Client: The target is barrier-to-autointegration factor from Protostomia: MSYNNPTTSQKHRDFTSEPMRNKSVNALPGVGGVLGERLKTSGYSKAKNVLGEYLVRDENKASFQGWMKDQVGANQKQSGDTYNSLQEYQRNFL

The starting antibody Fv is: VH: EVQLVESGGGLVQPGGSLRLSCAASGFTFSISGIHWVRQAPGKGLEWVAKILALFDIKYYADSVKGRFTISADTSKNTAYLQMNSLRAEDTAVYYCSRYSNLDNEIPEFYWGQGTLVTVSS VL: DIQMTQSPSSLSASVGDRVTITCRASQDISNDLAWYQQKPGKAPKLLIYSATSLESGVPSRFSGSRSGTDFTLTISSLQPEDFATYYCQQYYYHPLITFGQGTKVEIK

Consultant: All structures and binding effects here are computed, not measured, and may be mistaken.

Client: The first trial mutates H:Asn104 to Asp, numbering sequentially along each chain (H: heavy, L: light, target unprefixed). This CDR-H3 residue only grazes Glu59, Lys61, Tyr83 and Gln87. What happens?

Consultant: The modelled interface deteriorates sharply, and the binder can no longer be placed with confidence. A negative charge near Glu59 may be to blame, though without a reliable structure that is conjecture.

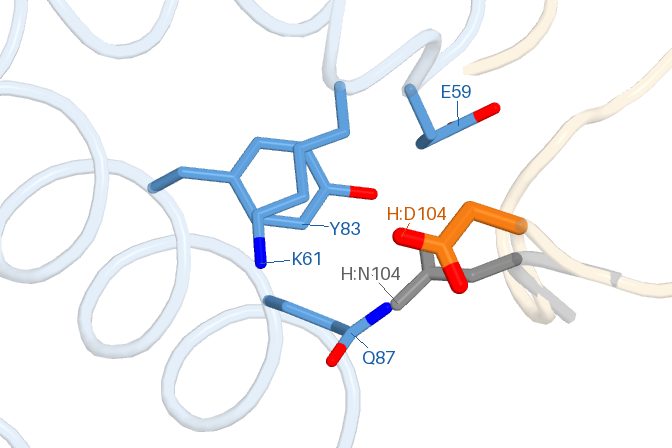
H:Asn104 to Asp near target Glu59, Lys61, Tyr83 and Gln87, with the old side chain gray, the new one orange and the target's residues blue. The close-ups each come from a single predicted structure, whose polar contacts are dashed; some don't hold up in repeat predictions, and the text doesn't count them.

Client: What about H:Asn104 to Tyr, at the same lightly touching position?

Consultant: It is disfavored by the calculation. The ring merely brushes Gln87 and Arg91, although the H:Asn101 backbone gains a hydrogen bond to Tyr83. The loop probably has to accommodate extra bulk for little packing in return.

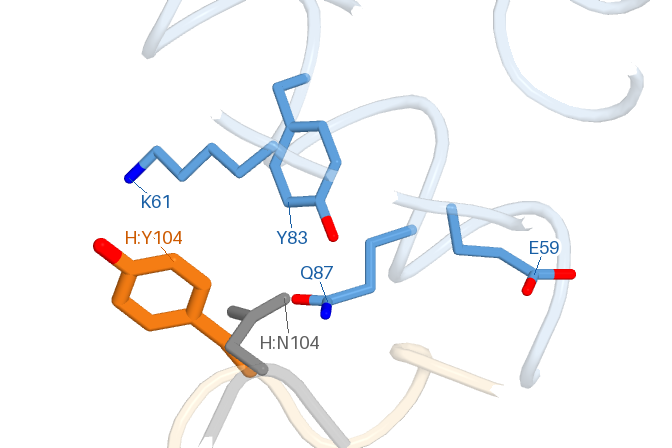
H:Asn104 to Tyr, with target Glu59, Lys61, Tyr83 and Gln87.

Client: And H:Asn104 to Pro, replacing that amide with a small ring?

Consultant: This is a predicted gain, and becomes the best design so far. Proline only skims Gln87, while L:His94 gains a hydrogen bond to the Val56 backbone. The benefit seems indirect: a compact, uncharged residue may suit the loop.

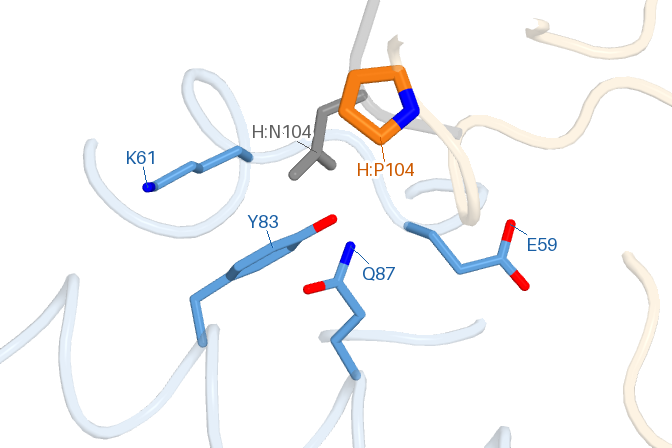
H:Asn104 to Pro, with target Glu59, Lys61, Tyr83 and Gln87.

Client: In CDR-H1, H:Gly33 makes faint contact with Asp58. How does H:Gly33 to Ala fare?

Consultant: The modelled interface improves, so the alanine joins the proline. Its methyl packs on Val56, and H:Leu52 and H:Ile57 now rest against Gly52. The H:Lys50 salt bridge to Asp58 goes, as do the new L:His94 hydrogen bond and L:Tyr92 packing on Ser63. Closer nonpolar packing on the target's helix apparently outweighs those losses.

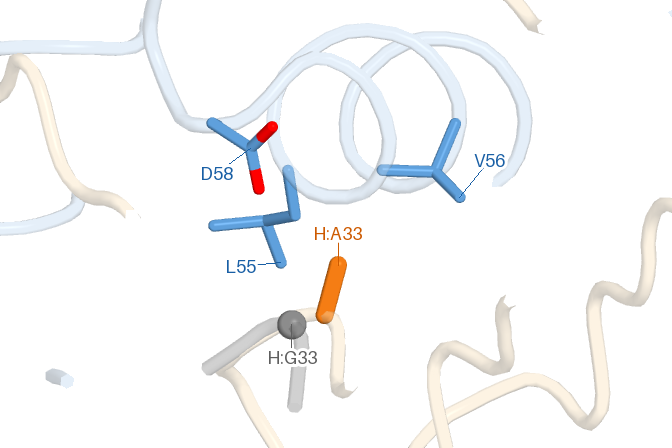
H:Gly33 to Ala, with target Leu55, Val56 and Asp58.

Client: H:Pro104 just reaches Gln87. What does H:Pro104 to Asp do in this background?

Consultant: It brings a predicted loss, so proline stays. The aspartate has no lasting target contact. Neighboring H:Asp103 gains a salt bridge to Lys61 and a backbone hydrogen bond to Tyr83, but H:Asn101 and H:Leu102 lose contacts with Glu59, Gln87 and Gln90. Negative charge again seems unwelcome here.

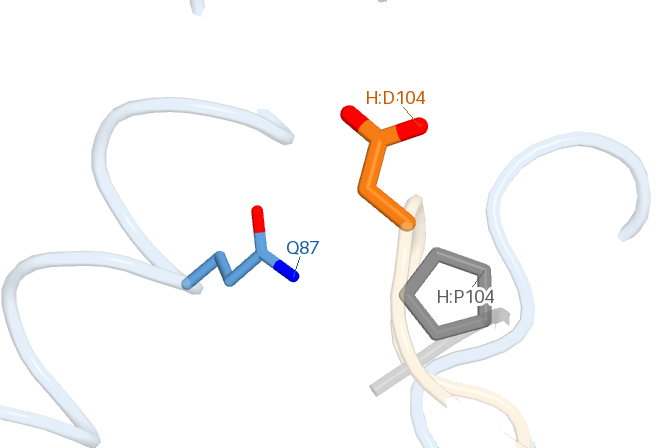
H:Pro104 to Asp, with target Gln87.

Client: In CDR-H2, H:Ile57 lies against Gly52 and Val56. What comes of H:Ile57 to Tyr?

Consultant: This is expected to be a stronger binder, and is carried forward. Tyrosine covers the same residues. H:Ile31 gains packing on Gln90 and L:Tyr92 returns to Ser63, while H:Ala33 loses its packing on Val56. Glycine leaves a shallow patch on a helix, which a broad ring plausibly covers better than a branched chain.

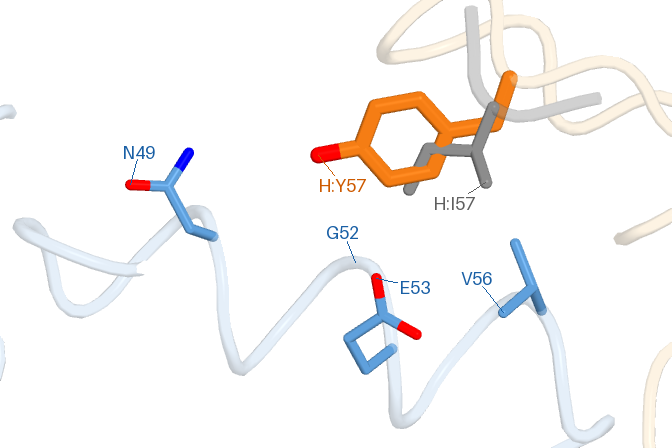
H:Ile57 to Tyr, with target Asn49, Gly52, Glu53 and Val56.

Client: L:His94, in CDR-L3, packs against Val56 and Arg57. How about L:His94 to Glu?

Consultant: The calculation disfavors it, and histidine is retained. Glutamate forms a salt bridge with Arg57, and H:Ala33 and H:Tyr57 add contacts. But the ring's packing is gone, L:Tyr92 lets go of Ser63, and H:Ile31 leaves Gln90. An exposed charge pair, competing with water, may not repay that.

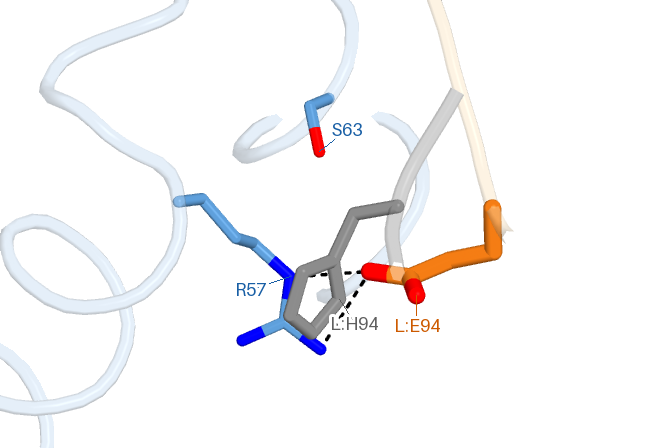
L:His94 to Glu, with the old binder laid onto the new pose and target Arg57 and Ser63 drawn.

Client: H:Tyr59, in CDR-H2, also leans on Val56. What is the effect of H:Tyr59 to Ile?

Consultant: A large predicted loss, so the tyrosine remains. Isoleucine hardly reaches Val56, and no other contact change stands out. Being hydrophobic is apparently insufficient; the position seems to need the ring's reach.

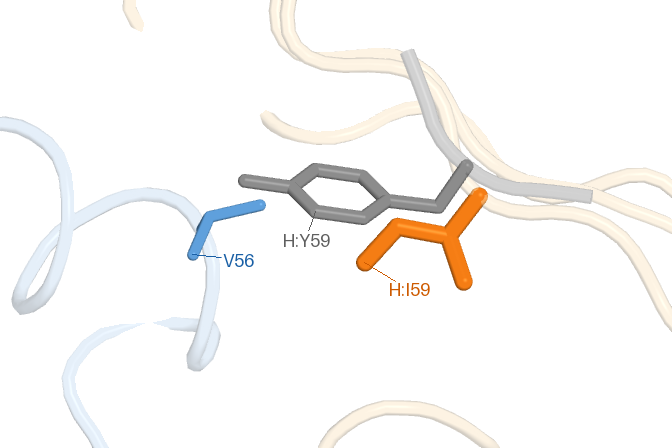
H:Tyr59 to Ile, with target Val56.

Client: In CDR-L1, L:Asp32 hydrogen-bonds to Asn60. What follows from L:Asp32 to Thr?

Consultant: The prediction is essentially unchanged, and aspartate stays. Threonine only brushes Asn60 and Ala62, and the L:Tyr91 backbone also loses its hydrogen bond to Asn60. These bonds appear to contribute little overall.

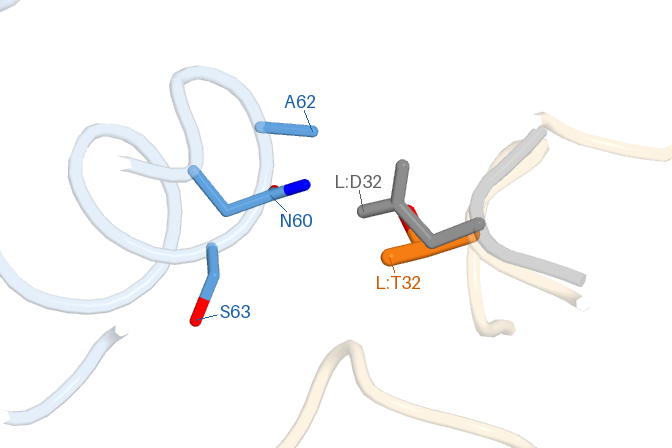
L:Asp32 to Thr, with target Asn60, Ala62 and Ser63.

Client: H:Leu102, in CDR-H3, packs on Glu59, Gln87, Gln90 and Arg91, and its backbone hydrogen-bonds to Gln87 and Arg91. And H:Leu102 to Ile?

Consultant: The calculation has no real preference, so leucine is kept. Isoleucine preserves all those contacts, suggesting that the branching of the side chain matters little.

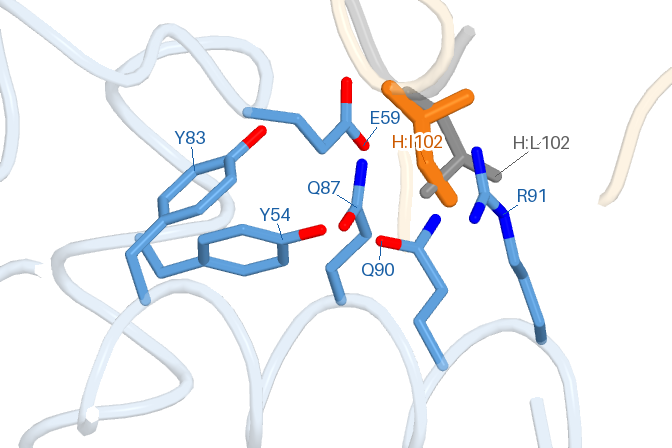
H:Leu102 to Ile, with target Tyr54, Glu59, Tyr83, Gln87, Gln90 and Arg91.

Client: H:Lys50, in CDR-H2, donates a hydrogen bond to the Val56 backbone. What about H:Lys50 to Arg?

Consultant: That is expected to be a much weaker binder, and is dropped. Arginine keeps the bond and packs on Val56, but brings its charge close to the target's Arg57. L:His94 loses its packing on Val56 and Arg57, and H:Ile31 leaves Gln90, though H:Tyr57 and H:Tyr59 gain hydrogen bonds. Repulsion and crowding by the larger charged group are the likely causes.

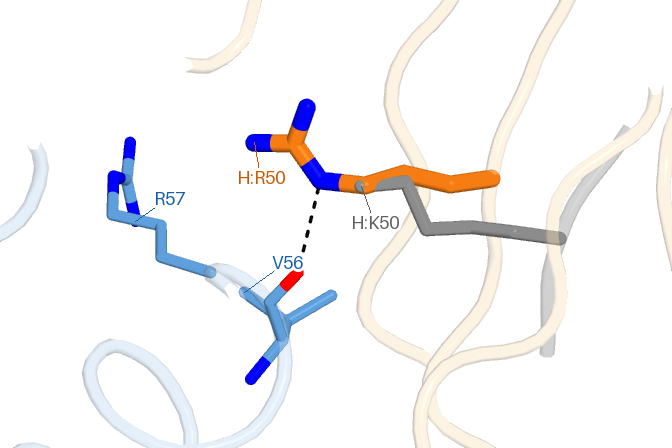
H:Lys50 to Arg, with target Val56 and Arg57.

Client: Back at the partner of Asn60, how does L:Asp32 to Gln compare?

Consultant: The modelled interface holds level, so the mutation is not adopted. Glutamine keeps the hydrogen bond to Asn60 and packs on Ala62, while L:Tyr91 loses its bond to Asn60. A charge seems unnecessary here.

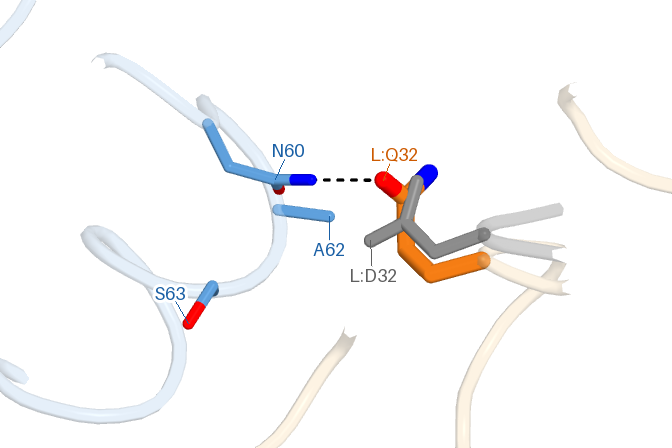
L:Asp32 to Gln, with target Asn60, Ala62 and Ser63.

Client: H:Leu54, in CDR-H2, scarcely meets Leu55. What happens with H:Leu54 to Ile?

Consultant: There is no appreciable predicted change, and leucine remains. Isoleucine touches Leu55 just as lightly, so the position probably lies too near the rim for this swap to matter.

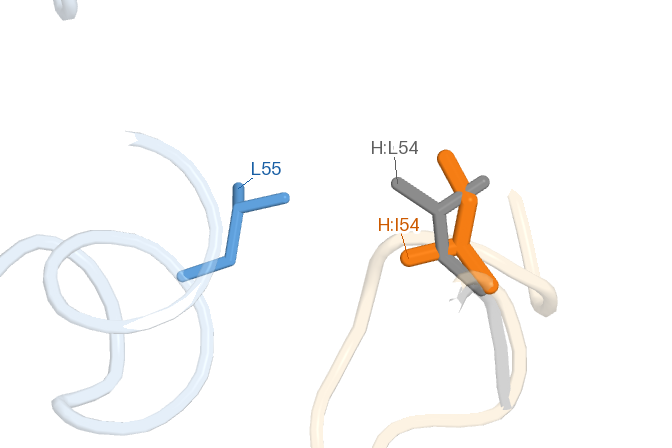
H:Leu54 to Ile, with target Leu55.

Client: H:Pro104 still grazes Gln87. What of H:Pro104 to Gly?

Consultant: The calculation rates them about equally, and proline stays. Glycine makes no steady target contact. H:Asp103 engages Lys61 and Tyr83, while H:Asn101 and H:Leu102 give up contacts with Asp58, Gln87 and Gln90. Aspartate caused a similar rearrangement, so these shifts alone don't explain its loss. Since flexible glycine matches rigid proline, being small and uncharged probably matters more than stiffness.

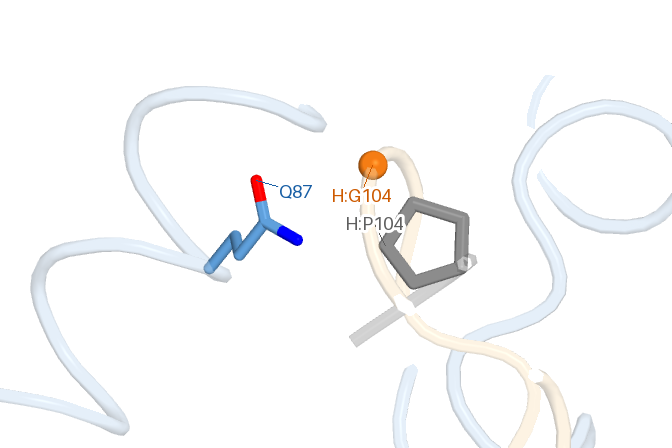
H:Pro104 to Gly, with target Gln87.

Client: And L:Asp32 to Glu, lengthening the side chain that bonds to Asn60?

Consultant: Neither a gain nor a loss is predicted, so aspartate is retained. Glutamate hydrogen-bonds to Asn60 and packs on it and Ala62, while the L:Tyr91 bond again disappears. The site appears to accept polar side chains of varied length.

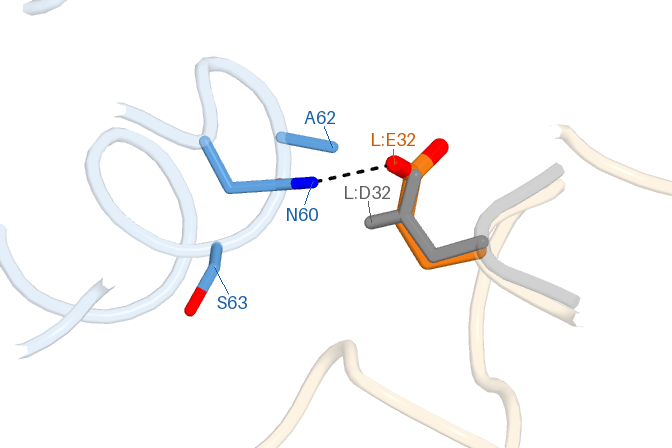
L:Asp32 to Glu, with target Asn60, Ala62 and Ser63.

Client: H:Leu102 sits among Glu59, Gln87, Gln90 and Arg91. How does H:Leu102 to Gln fare?

Consultant: Expected binding is about the same, and leucine is kept. Glutamine retains packing on Glu59 and Gln90 and the backbone bond to Gln87, but loses packing on Gln87 and its hold on Arg91. These polar surroundings may suit an amide as well as a hydrocarbon.

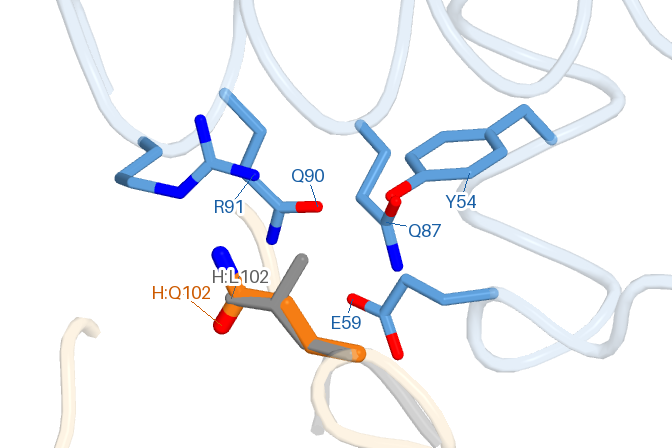
H:Leu102 to Gln, with target Tyr54, Glu59, Gln87, Gln90 and Arg91.

Client: Which design is best overall?

Consultant: The one combining H:Asn104 to Pro, H:Gly33 to Ala and H:Ile57 to Tyr. It has a confidently modelled interface and is expected to be a much stronger binder than the start: VH: EVQLVESGGGLVQPGGSLRLSCAASGFTFSISAIHWVRQAPGKGLEWVAKILALFDYKYYADSVKGRFTISADTSKNTAYLQMNSLRAEDTAVYYCSRYSNLDPEIPEFYWGQGTLVTVSS VL: DIQMTQSPSSLSASVGDRVTITCRASQDISNDLAWYQQKPGKAPKLLIYSATSLESGVPSRFSGSRSGTDFTLTISSLQPEDFATYYCQQYYYHPLITFGQGTKVEIK

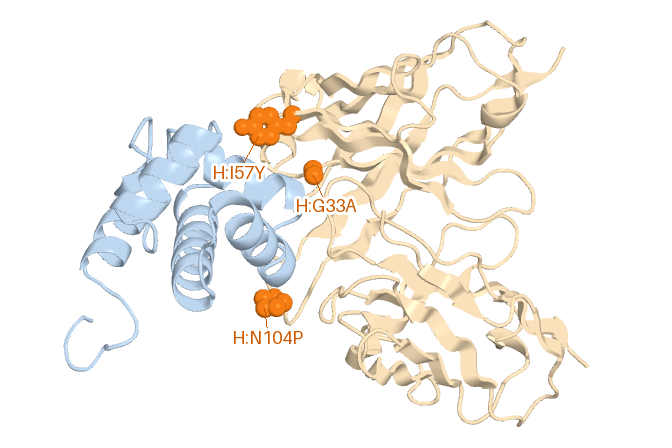
The whole final complex, with the target pale blue, the binder pale orange and side chains that differ from the start as orange spheres.

Client: What does this target want from a binder?

Consultant: The predictions favor nonpolar and aromatic cover for the helical patch around Gly52, Leu55 and Val56. That means tyrosines at H:57 and H:59, alanine rather than glycine at H:33, and histidine at L:94 against Val56 and Arg57, with H:Lys50 bonding to the Val56 backbone. H:Ile31, H:Leu52 and H:Phe55 add packing, though they were never varied.

The target's loop from Asp58 to Asn60 is met by H:His35, H:Tyr99, H:Ser100 and H:Asn101, largely through hydrogen bonds, while L:Tyr92 holds Ala62 and Ser63; these too are untested. H:Leu102 reaches the helix bearing Gln87, Gln90 and Arg91, but isoleucine or glutamine serves about as well. L:32 tolerates several polar residues, and H:104 does best small and uncharged.

The predictions argue against aspartate or tyrosine at H:104, arginine at H:50 beside the target's Arg57, and giving up the rings on Val56, whether for isoleucine at H:59 or for a glutamate salt bridge at L:94.